# Side-chain swaps in a nanobody against phosphoglycolate phosphatase

The target, phosphoglycolate phosphatase: MMDGVVFDLDGTLLDTLDDIHEVVNRVFRSADLPEPTREEVRFAVGRGVEHLVEKLLPEYRSDEGQLSFLAGRIREVYLEMGSVMTRPYSGIPELLRELDRRGYPMAVLTNKPQASADESVERYFGGVRFLMVRGAVEGFPLKPSPEVSIPVIRALGYPAERIMMVGDSDVDIDTAVNAGMRAVGVSWGFRDAVLLRARGALSIIHRPDELLELLKRADSLSEVGSRVPEGEER

The starting nanobody, numbered sequentially along its chain: QVQLQESGGGLVQAGGSLRLSCVASGRNARMLFAVWFRQAPGKERKFVAAILEDYPGYAESVKGRFTISRDNAKNTVHLQMNSLKPEDTAVYYCHSNSGALRKQYWGKGTQVTVSS

Here is the predicted structure of the unmutated complex.
């Protein structure tokens, strides 16, 4: 029986890539640094802002201070600009309302900075009852460390094995595996389904409403003790 | 091509102050983003401070003691170093870049020596 859901934010609930790309380009342009393409940014998002900068500026790999400085500026500019091009993925608002109506406790777990995560959730999902929105906080672990999941799982009030972790990247799949949650990959975000299966995603969904069918199917499977097959999912 | 030149290093007693300068020259040279690094003998080069336009940042080891500033009119970046300690002894390098040229630029460095 699945009793709770944890969602990633960027690439899962919100299509944020164009705003992230614009913020990175504004900062890099102001510093006369090479501006990355949209695809370069897509492949760099997921492991925190410092990692994003490190991936986009490999020449600075050995200097964490310079990378951290640029990451700090990116955080500030992102909050100052607001979300201009960001939209929920099609079907996400409806899914969240239906999960709320059915009484599923929900949380957000993201490597997006906490202030930006709070602003985004308030702006796009203000009517949705998330029991916790956990973003990146200095001095605390990031995904895929299982430590980051502890307060989120506690807030949901169920054992990890009764919680689905839903995400679009290998970081989310790894987080679920490391914390003992059930890993659900989405195909509409920043990474390919093939990668998500390779990292151990139990299921891949292609539309948000398919999560509702997974929750019903998982209730039946928990009675039989079967796992989702390794092959293609829906 | 951009060239960077540091100045203002020297020998100072612990607790003293120095002011480093980095001047950029060359076609259309502008110092909007500049970084100070330092390298102690036998050690790796370490970040000290950076400035992007009017946004400064500092390594924890120098926060509160060092101040980075930019003079756009003179195409110069300064590092005011106060309350100097022997562990601040190093060669200090100025660093900048050009995205258009896909190049990073380094000065030749200026020696700072803090006697105990």
């Amino acid at each position: 029986m699945m009793d709770g859901v944890v969602f990633d934010l960027d690439g899962t609930l919100l299509d944020t890539l164009d705003d992230i790309h614009e913020v990175v380009n504004r900062v890099f342009r102001s510093a006369d640094l090479p501006e990355p393409t949209r695809e370069e940014v897509r492949f760099a998002v997921g492991r925190g802002v410092e990692h994003l900068v490190e991936k986009l500026l490999p020449e600075y790999r050995s200097d964490e201070g310079q990378l951290s400085f640029l990451a700090g500026r990116i955080r500030e500019v992102y909050l100052e600009m607001g979300s201009v091009m960001t939209r929920p993925y099609s079907g996400i608002p409806e899914l969240l309302r239906e999960l709320d109506r059915r009484g599923y406790p929900m949380a957000v777990l993201t490597n997006k900075p906490q202030a930006s995560a709070d602003e985004s959730v308030e702006r796009y999902f203000g009517g949705v009852r998330f029991l916790m929105v956990r973003g990146a906080v200095e001095g605390f672990p990031l995904k895929p460390s299982p430590e980051v999941s502890i307060p989120v799982i506690r807030a949901l009030g169920y054992p990890a094995e009764r919680i689905m972790m839903v995400g679009d990247s290998d970081v989310d799949i790894d987080t679920a595996v490391n914390a003992g949650m059930r890993a659900v990959g989405v195909s509409w975000g920043f990474r390919d389904a093939v990668l998500l299966r390779a990292r151990g995603a139990l299921s891949i969904i292609h539309r948000p409403d398919e999560l509702l069918e997974l929750l019903k199917r998982a209730d039946s499977l928990s009675e039989v003790g079967s796992r989702v097959p390794e092959g293609e999912e829906r | 091509q951009v060239q960077l030149q540091e100045s203002g290093g020297g020998l100072v007693q612990a607790g003293g102050s120095l002011r480093l300068s980095c001047v950029a020259s060359g076609r259309n040279a502008r110092m909007l983003f500049a970084v100070w690094f330092r390298q102690a003998p036998g050690k790796e080069r370490k970040f000290v401070a950076a400035i992007l336009e009017d946004y400064p940042g500092y390594a924890e080891s120098v926060k509160g003691r060092f101040t980075i500033s930019r003079d756009n009119a003179k195409n110069t970046v300064h590092l005011q170093m106060n309350s100097l300690k022997p562990e601040d002894t190093a060669v200090y390098y100025c660093h900048s870049n050009s995205g258009a040229l896909r190049k990073q630029y380094w000065g030749k460095g200026t020696q700072v020596t803090v006697s105990s």

All structures and binding effects here are computed, and only experiments could confirm them.

## Methionine in place of Phe33

The nanobody's Phe33, in CDR1, rests against target Ala31, Leu33, Phe69 and Leu70. What does methionine do in its place?

The swap is expected to enhance affinity, and this variant becomes the template, the design on which further swaps are made. Methionine keeps those partners. Nanobody Leu32 and Phe47 gain packing, while Val35, His95 and Asn97 lose some. A flexible chain may fit this hydrophobic patch more easily than a rigid ring.

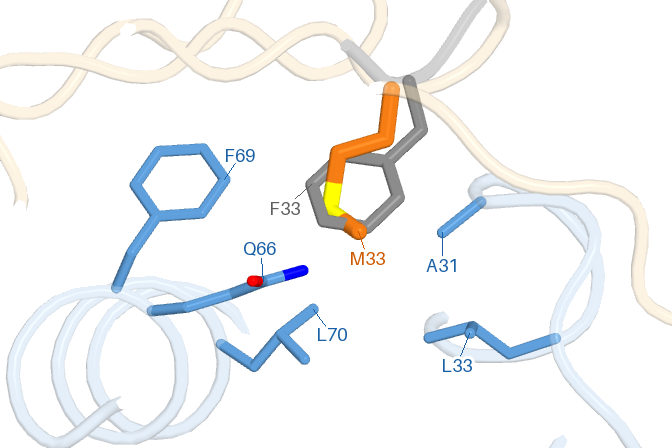
Methionine (orange) in place of Phe33 (gray), with target Ala31, Leu33, Phe69 and Leu70 (blue). Throughout, dashed lines are the polar contacts of just the one model drawn; the description keeps to bonds found in a majority of the models.

## Leucine in place of Arg102

Arg102 in CDR3 forms a salt bridge with target Glu59. How does leucine fare there?

Predicted binding is sharply reduced, so arginine stays. The variant cannot be placed reliably on the target. Leucine has no charge to pair with the glutamate, which is the likely cause.

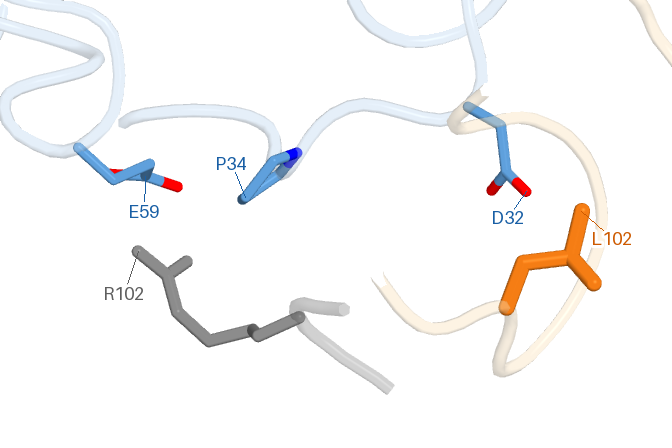
Leucine in place of Arg102, overlaid on the template's pose, with target Asp32, Pro34 and Glu59.

## Isoleucine in place of Gln104

CDR3's Gln104 lies against target Tyr60. What if it becomes isoleucine?

This is expected to hurt considerably, and the template is unchanged. Isoleucine still meets Tyr60, and nanobody Ser98 gains a hydrogen bond to target Asp32, but nanobody Phe47 leaves target Phe69. These small shifts do not explain so large a drop.

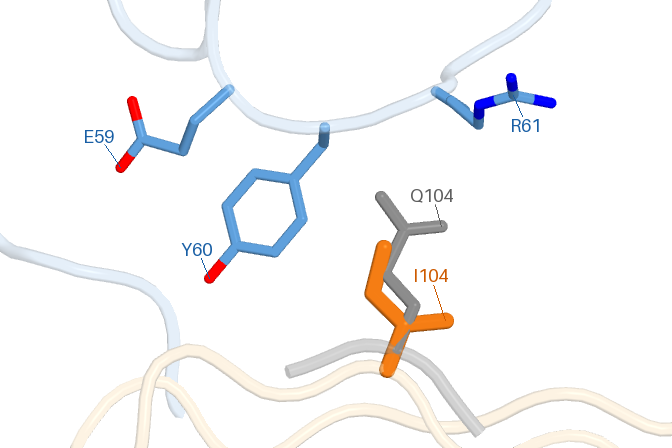
Isoleucine in place of Gln104, with target Glu59, Tyr60 and Arg61.

## Alanine in place of Ser98

Ser98 in CDR3 only grazes target Asp32. What comes of trimming it to alanine?

The swap is predicted to weaken binding greatly and is dropped. No dependable model of the complex emerges. The faint contact explains little, though the serine hydroxyl may help shape the loop.

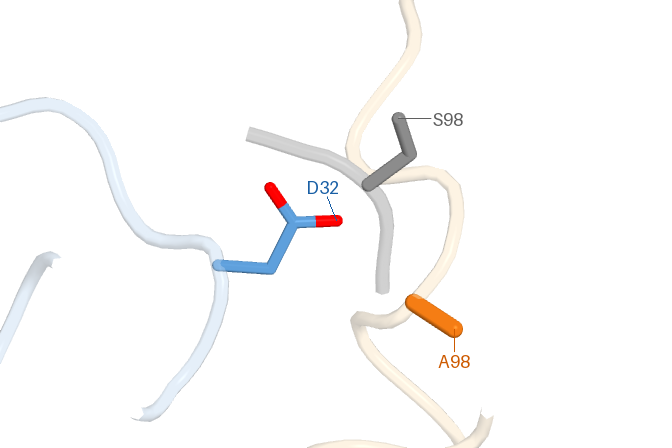
Alanine in place of Ser98, overlaid on the template's pose, with target Asp32.

## Glutamine in place of Val35

CDR1's Val35 just reaches target Gln66. How does the longer, polar glutamine compare?

It is far inferior by the score, and valine remains. Glutamine packs against Gln66, but nanobody Asn97 loses its hydrogen bonds to the backbone of target Ala31 and Asp32, and nanobody Phe47 parts from target Phe69. The extra length may push the surfaces out of register.

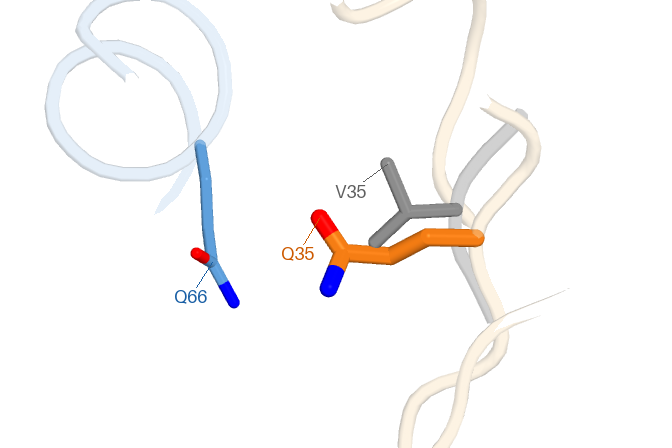
Glutamine in place of Val35, with target Gln66.

## Methionine in place of Leu52

Leu52 in CDR2 nestles against target Ser30, Ala31 and Phe69. What happens with methionine there?

This round's swap is expected to reduce affinity greatly and is not kept. How the variant would sit is uncertain. Both residues are hydrophobic, so leucine's branched shape may be what matters.

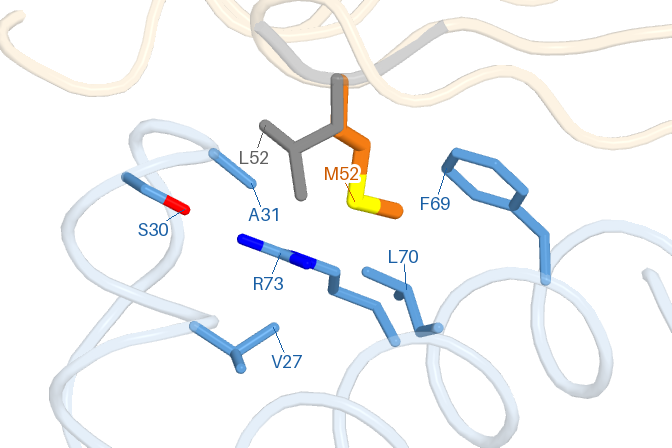
Methionine in place of Leu52, overlaid on the template's pose, with target Ser30, Ala31 and Phe69.

## Lysine in place of Gly99

Gly99 in CDR3 hydrogen-bonds through its backbone to target Asp32. What is the effect of lysine here?

Predicted binding is improved, and Lys99 joins Met33 in the template. The backbone bonds survive, while the new side chain lies along target Asp32, Leu33 and Pro34 and forms a salt bridge with Glu35. The gain probably comes from adding packing and a complementary charge along this acidic loop.

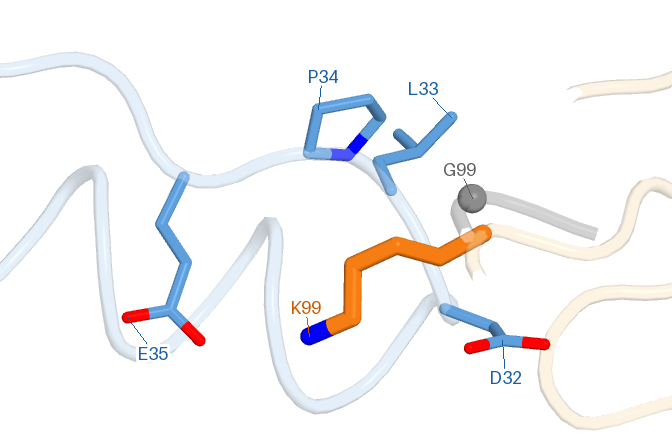
Lysine in place of Gly99, with target Asp32, Leu33, Pro34 and Glu35.

## Lysine in place of Gln104

The template's Gln104 still leans on target Tyr60. What does lysine do at this position?

Predicted binding is essentially unchanged, so glutamine stays. Lysine packs against target Glu59 and Tyr60 and hydrogen-bonds to the Glu59 backbone. Given the isoleucine result, the position may prefer a long, flexible chain with a polar tip.

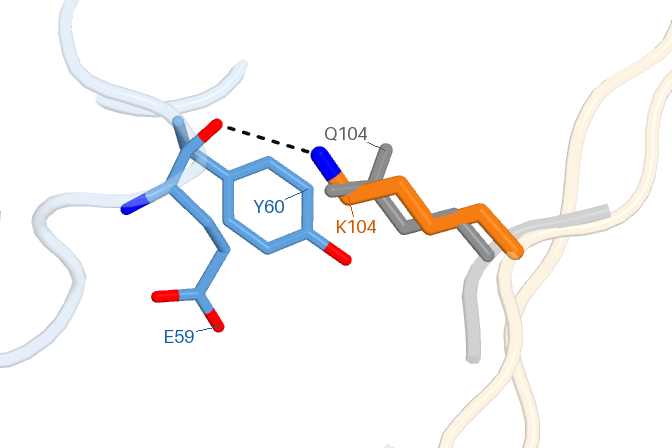
Lysine in place of Gln104, with target Glu59 and Tyr60.

## Phenylalanine in place of Ile51

Ile51 in CDR2 brushes target Phe69. How does an aromatic ring fare in its place?

The two designs are about level by the score, and the template stands. Phenylalanine makes the same glancing contact, which suggests that this side chain contributes little to the interface.

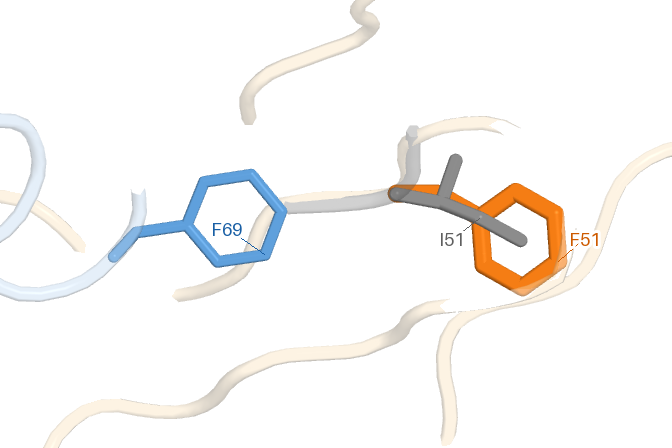
Phenylalanine in place of Ile51, with target Phe69.

## Glutamate in place of Leu52

What if the nanobody's Leu52, set against target Ser30, Ala31 and Phe69, becomes glutamate?

Predicted binding is greatly reduced, and leucine is retained. The modelled arrangement is too uncertain to show contacts, but burying a negative charge against this mostly nonpolar surface is probably costly.

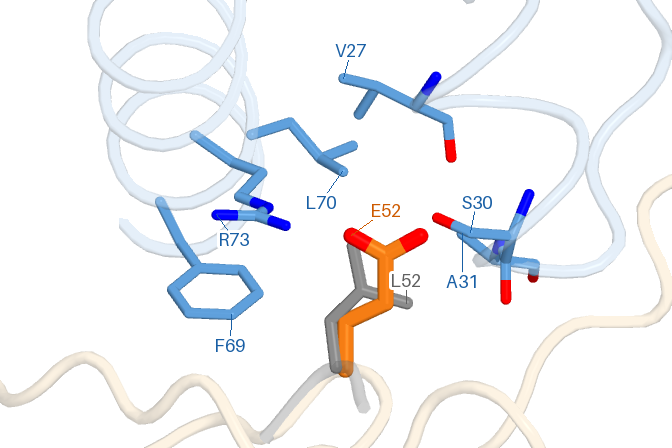
Glutamate in place of Leu52, overlaid on the template's pose, with target Ser30, Ala31 and Phe69.

## Arginine in place of His95

His95 in CDR3 makes only light contact with target Tyr60 and Gln66. What does arginine change?

It is expected neither to help nor to hurt appreciably, and is not carried forward. Arginine forms a salt bridge with target Asp63 and a hydrogen bond to Gln66. Nanobody Met33 also picks up target Leu33, and nanobody Gln104 hydrogen-bonds to Tyr60. The cost of stripping water from these polar groups may cancel the benefit.

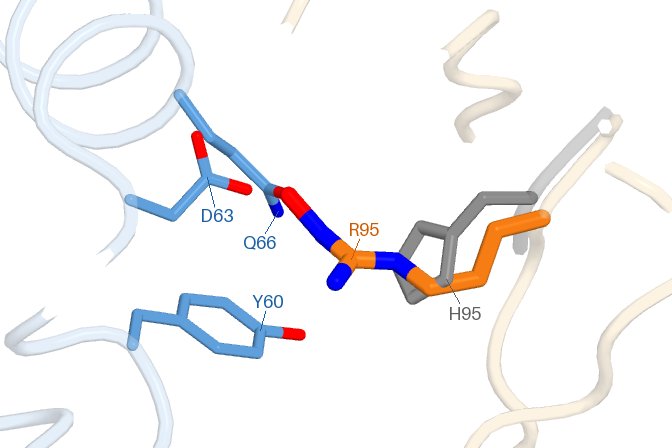
Arginine in place of His95, with target Tyr60, Asp63 and Gln66.

## Arginine in place of Leu52

How does arginine do in place of nanobody Leu52, which contacts target Ser30, Ala31 and Phe69?

The swap is expected to hurt badly and is set aside. The variant has no well-defined position on the target. Together with methionine and glutamate, this points to a site that needs a compact hydrophobic shape.

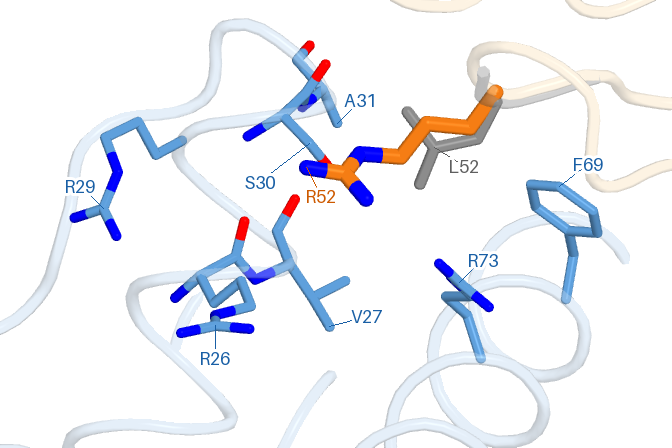
Arginine in place of Leu52, overlaid on the template's pose, with target Ser30, Ala31, Phe69 and Arg73.

## Alanine in place of Met33

In the current template, Met33 touches target Ala31, Phe69 and Leu70. What follows from shortening it to alanine?

This is predicted to weaken binding severely, so methionine stays. No trustworthy bound structure results. Alanine is probably too short to cover a patch that both methionine and phenylalanine reach.

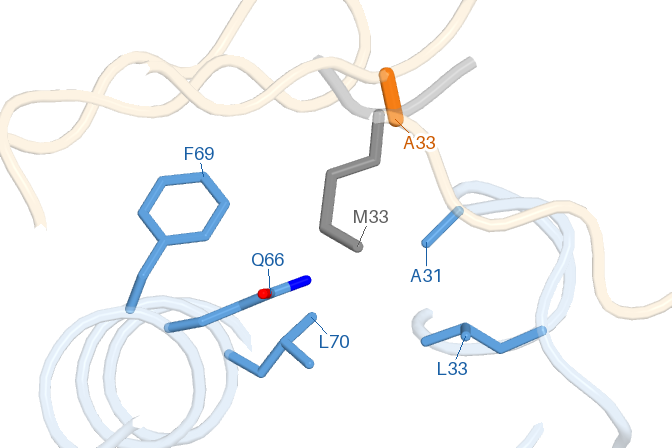
Alanine in place of Met33, overlaid on the template's pose, with target Ala31, Phe69 and Leu70.

## Leucine in place of Gly57

Gly57 in CDR2 skims target Phe69. What happens when it becomes leucine?

The variant is far inferior by the score, and glycine is kept. Its placement is unresolved. There may be no room for the side chain, or the loop may need a backbone conformation that favors glycine.

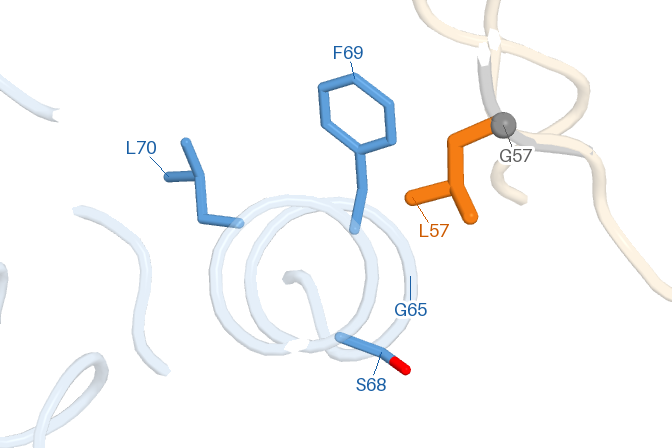
Leucine in place of Gly57, overlaid on the template's pose, with target Gly65, Ser68, Phe69 and Leu70.

## Threonine in place of Pro56

CDR2's Pro56 has only a marginal contact with target Phe69. How does threonine compare?

The swap is predicted to strengthen binding, and Thr56 enters the template. Its contact with Phe69 is just as marginal, so the contacts do not explain the gain. Removing proline's backbone constraint may let the loop settle more comfortably.

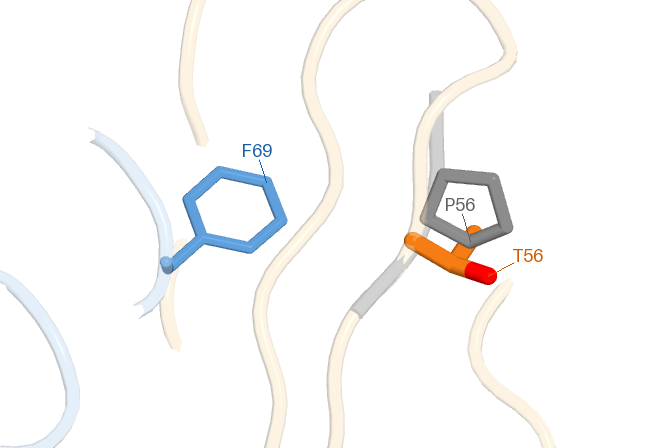
Threonine in place of Pro56, with target Phe69.

## Met33, Thr56 and Lys99 together

Which design comes out on top? It has methionine in place of Phe33, threonine in place of Pro56 and lysine in place of Gly99, and its predicted binding is greatly improved over the start.

Its sequence: QVQLQESGGGLVQAGGSLRLSCVASGRNARMLMAVWFRQAPGKERKFVAAILEDYTGYAESVKGRFTISRDNAKNTVHLQMNSLKPEDTAVYYCHSNSKALRKQYWGKGTQVTVSS

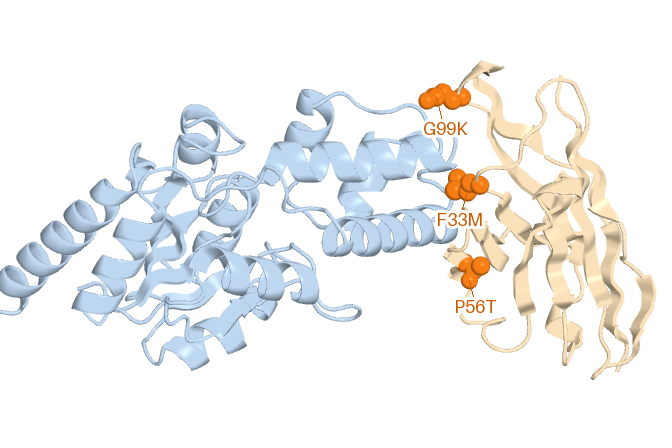
The final complex, with the target pale blue, the nanobody pale orange and the side chains that differ from the start as orange spheres.

So what does this target want from a binder? The predictions favor well-fitted hydrophobic side chains on the helical surface formed by target Ala31, Phe69 and Leu70. On the nanobody, that means methionine at 33 and leucine at 52, supported by Leu32, Ala50 and Tyr55. Alongside, nanobody Glu53 pairs with target Arg73, and framework Phe37 and Phe47 cover target Asp63, Gly65 and Gln66.

Along the target's acidic loops, the predictions favor hydrogen bonds and well-placed positive charge from CDR3. Nanobody Asn97 and Lys99 bond to the target backbone around Asp32, and the lysine reaches target Glu35. The nanobody also does best keeping Arg102, Ser98 and a long, polar-tipped residue at 104, while positive charge at 95 or 104 brings no clear predicted gain. In CDR2, threonine is preferred to proline at 56.

The predictions argue against shrinking nanobody position 33 to alanine, putting methionine or a charge at 52, and using glutamine at 35, leucine at 57 or isoleucine at 104. Even residues that hardly meet the target can matter greatly to predicted binding.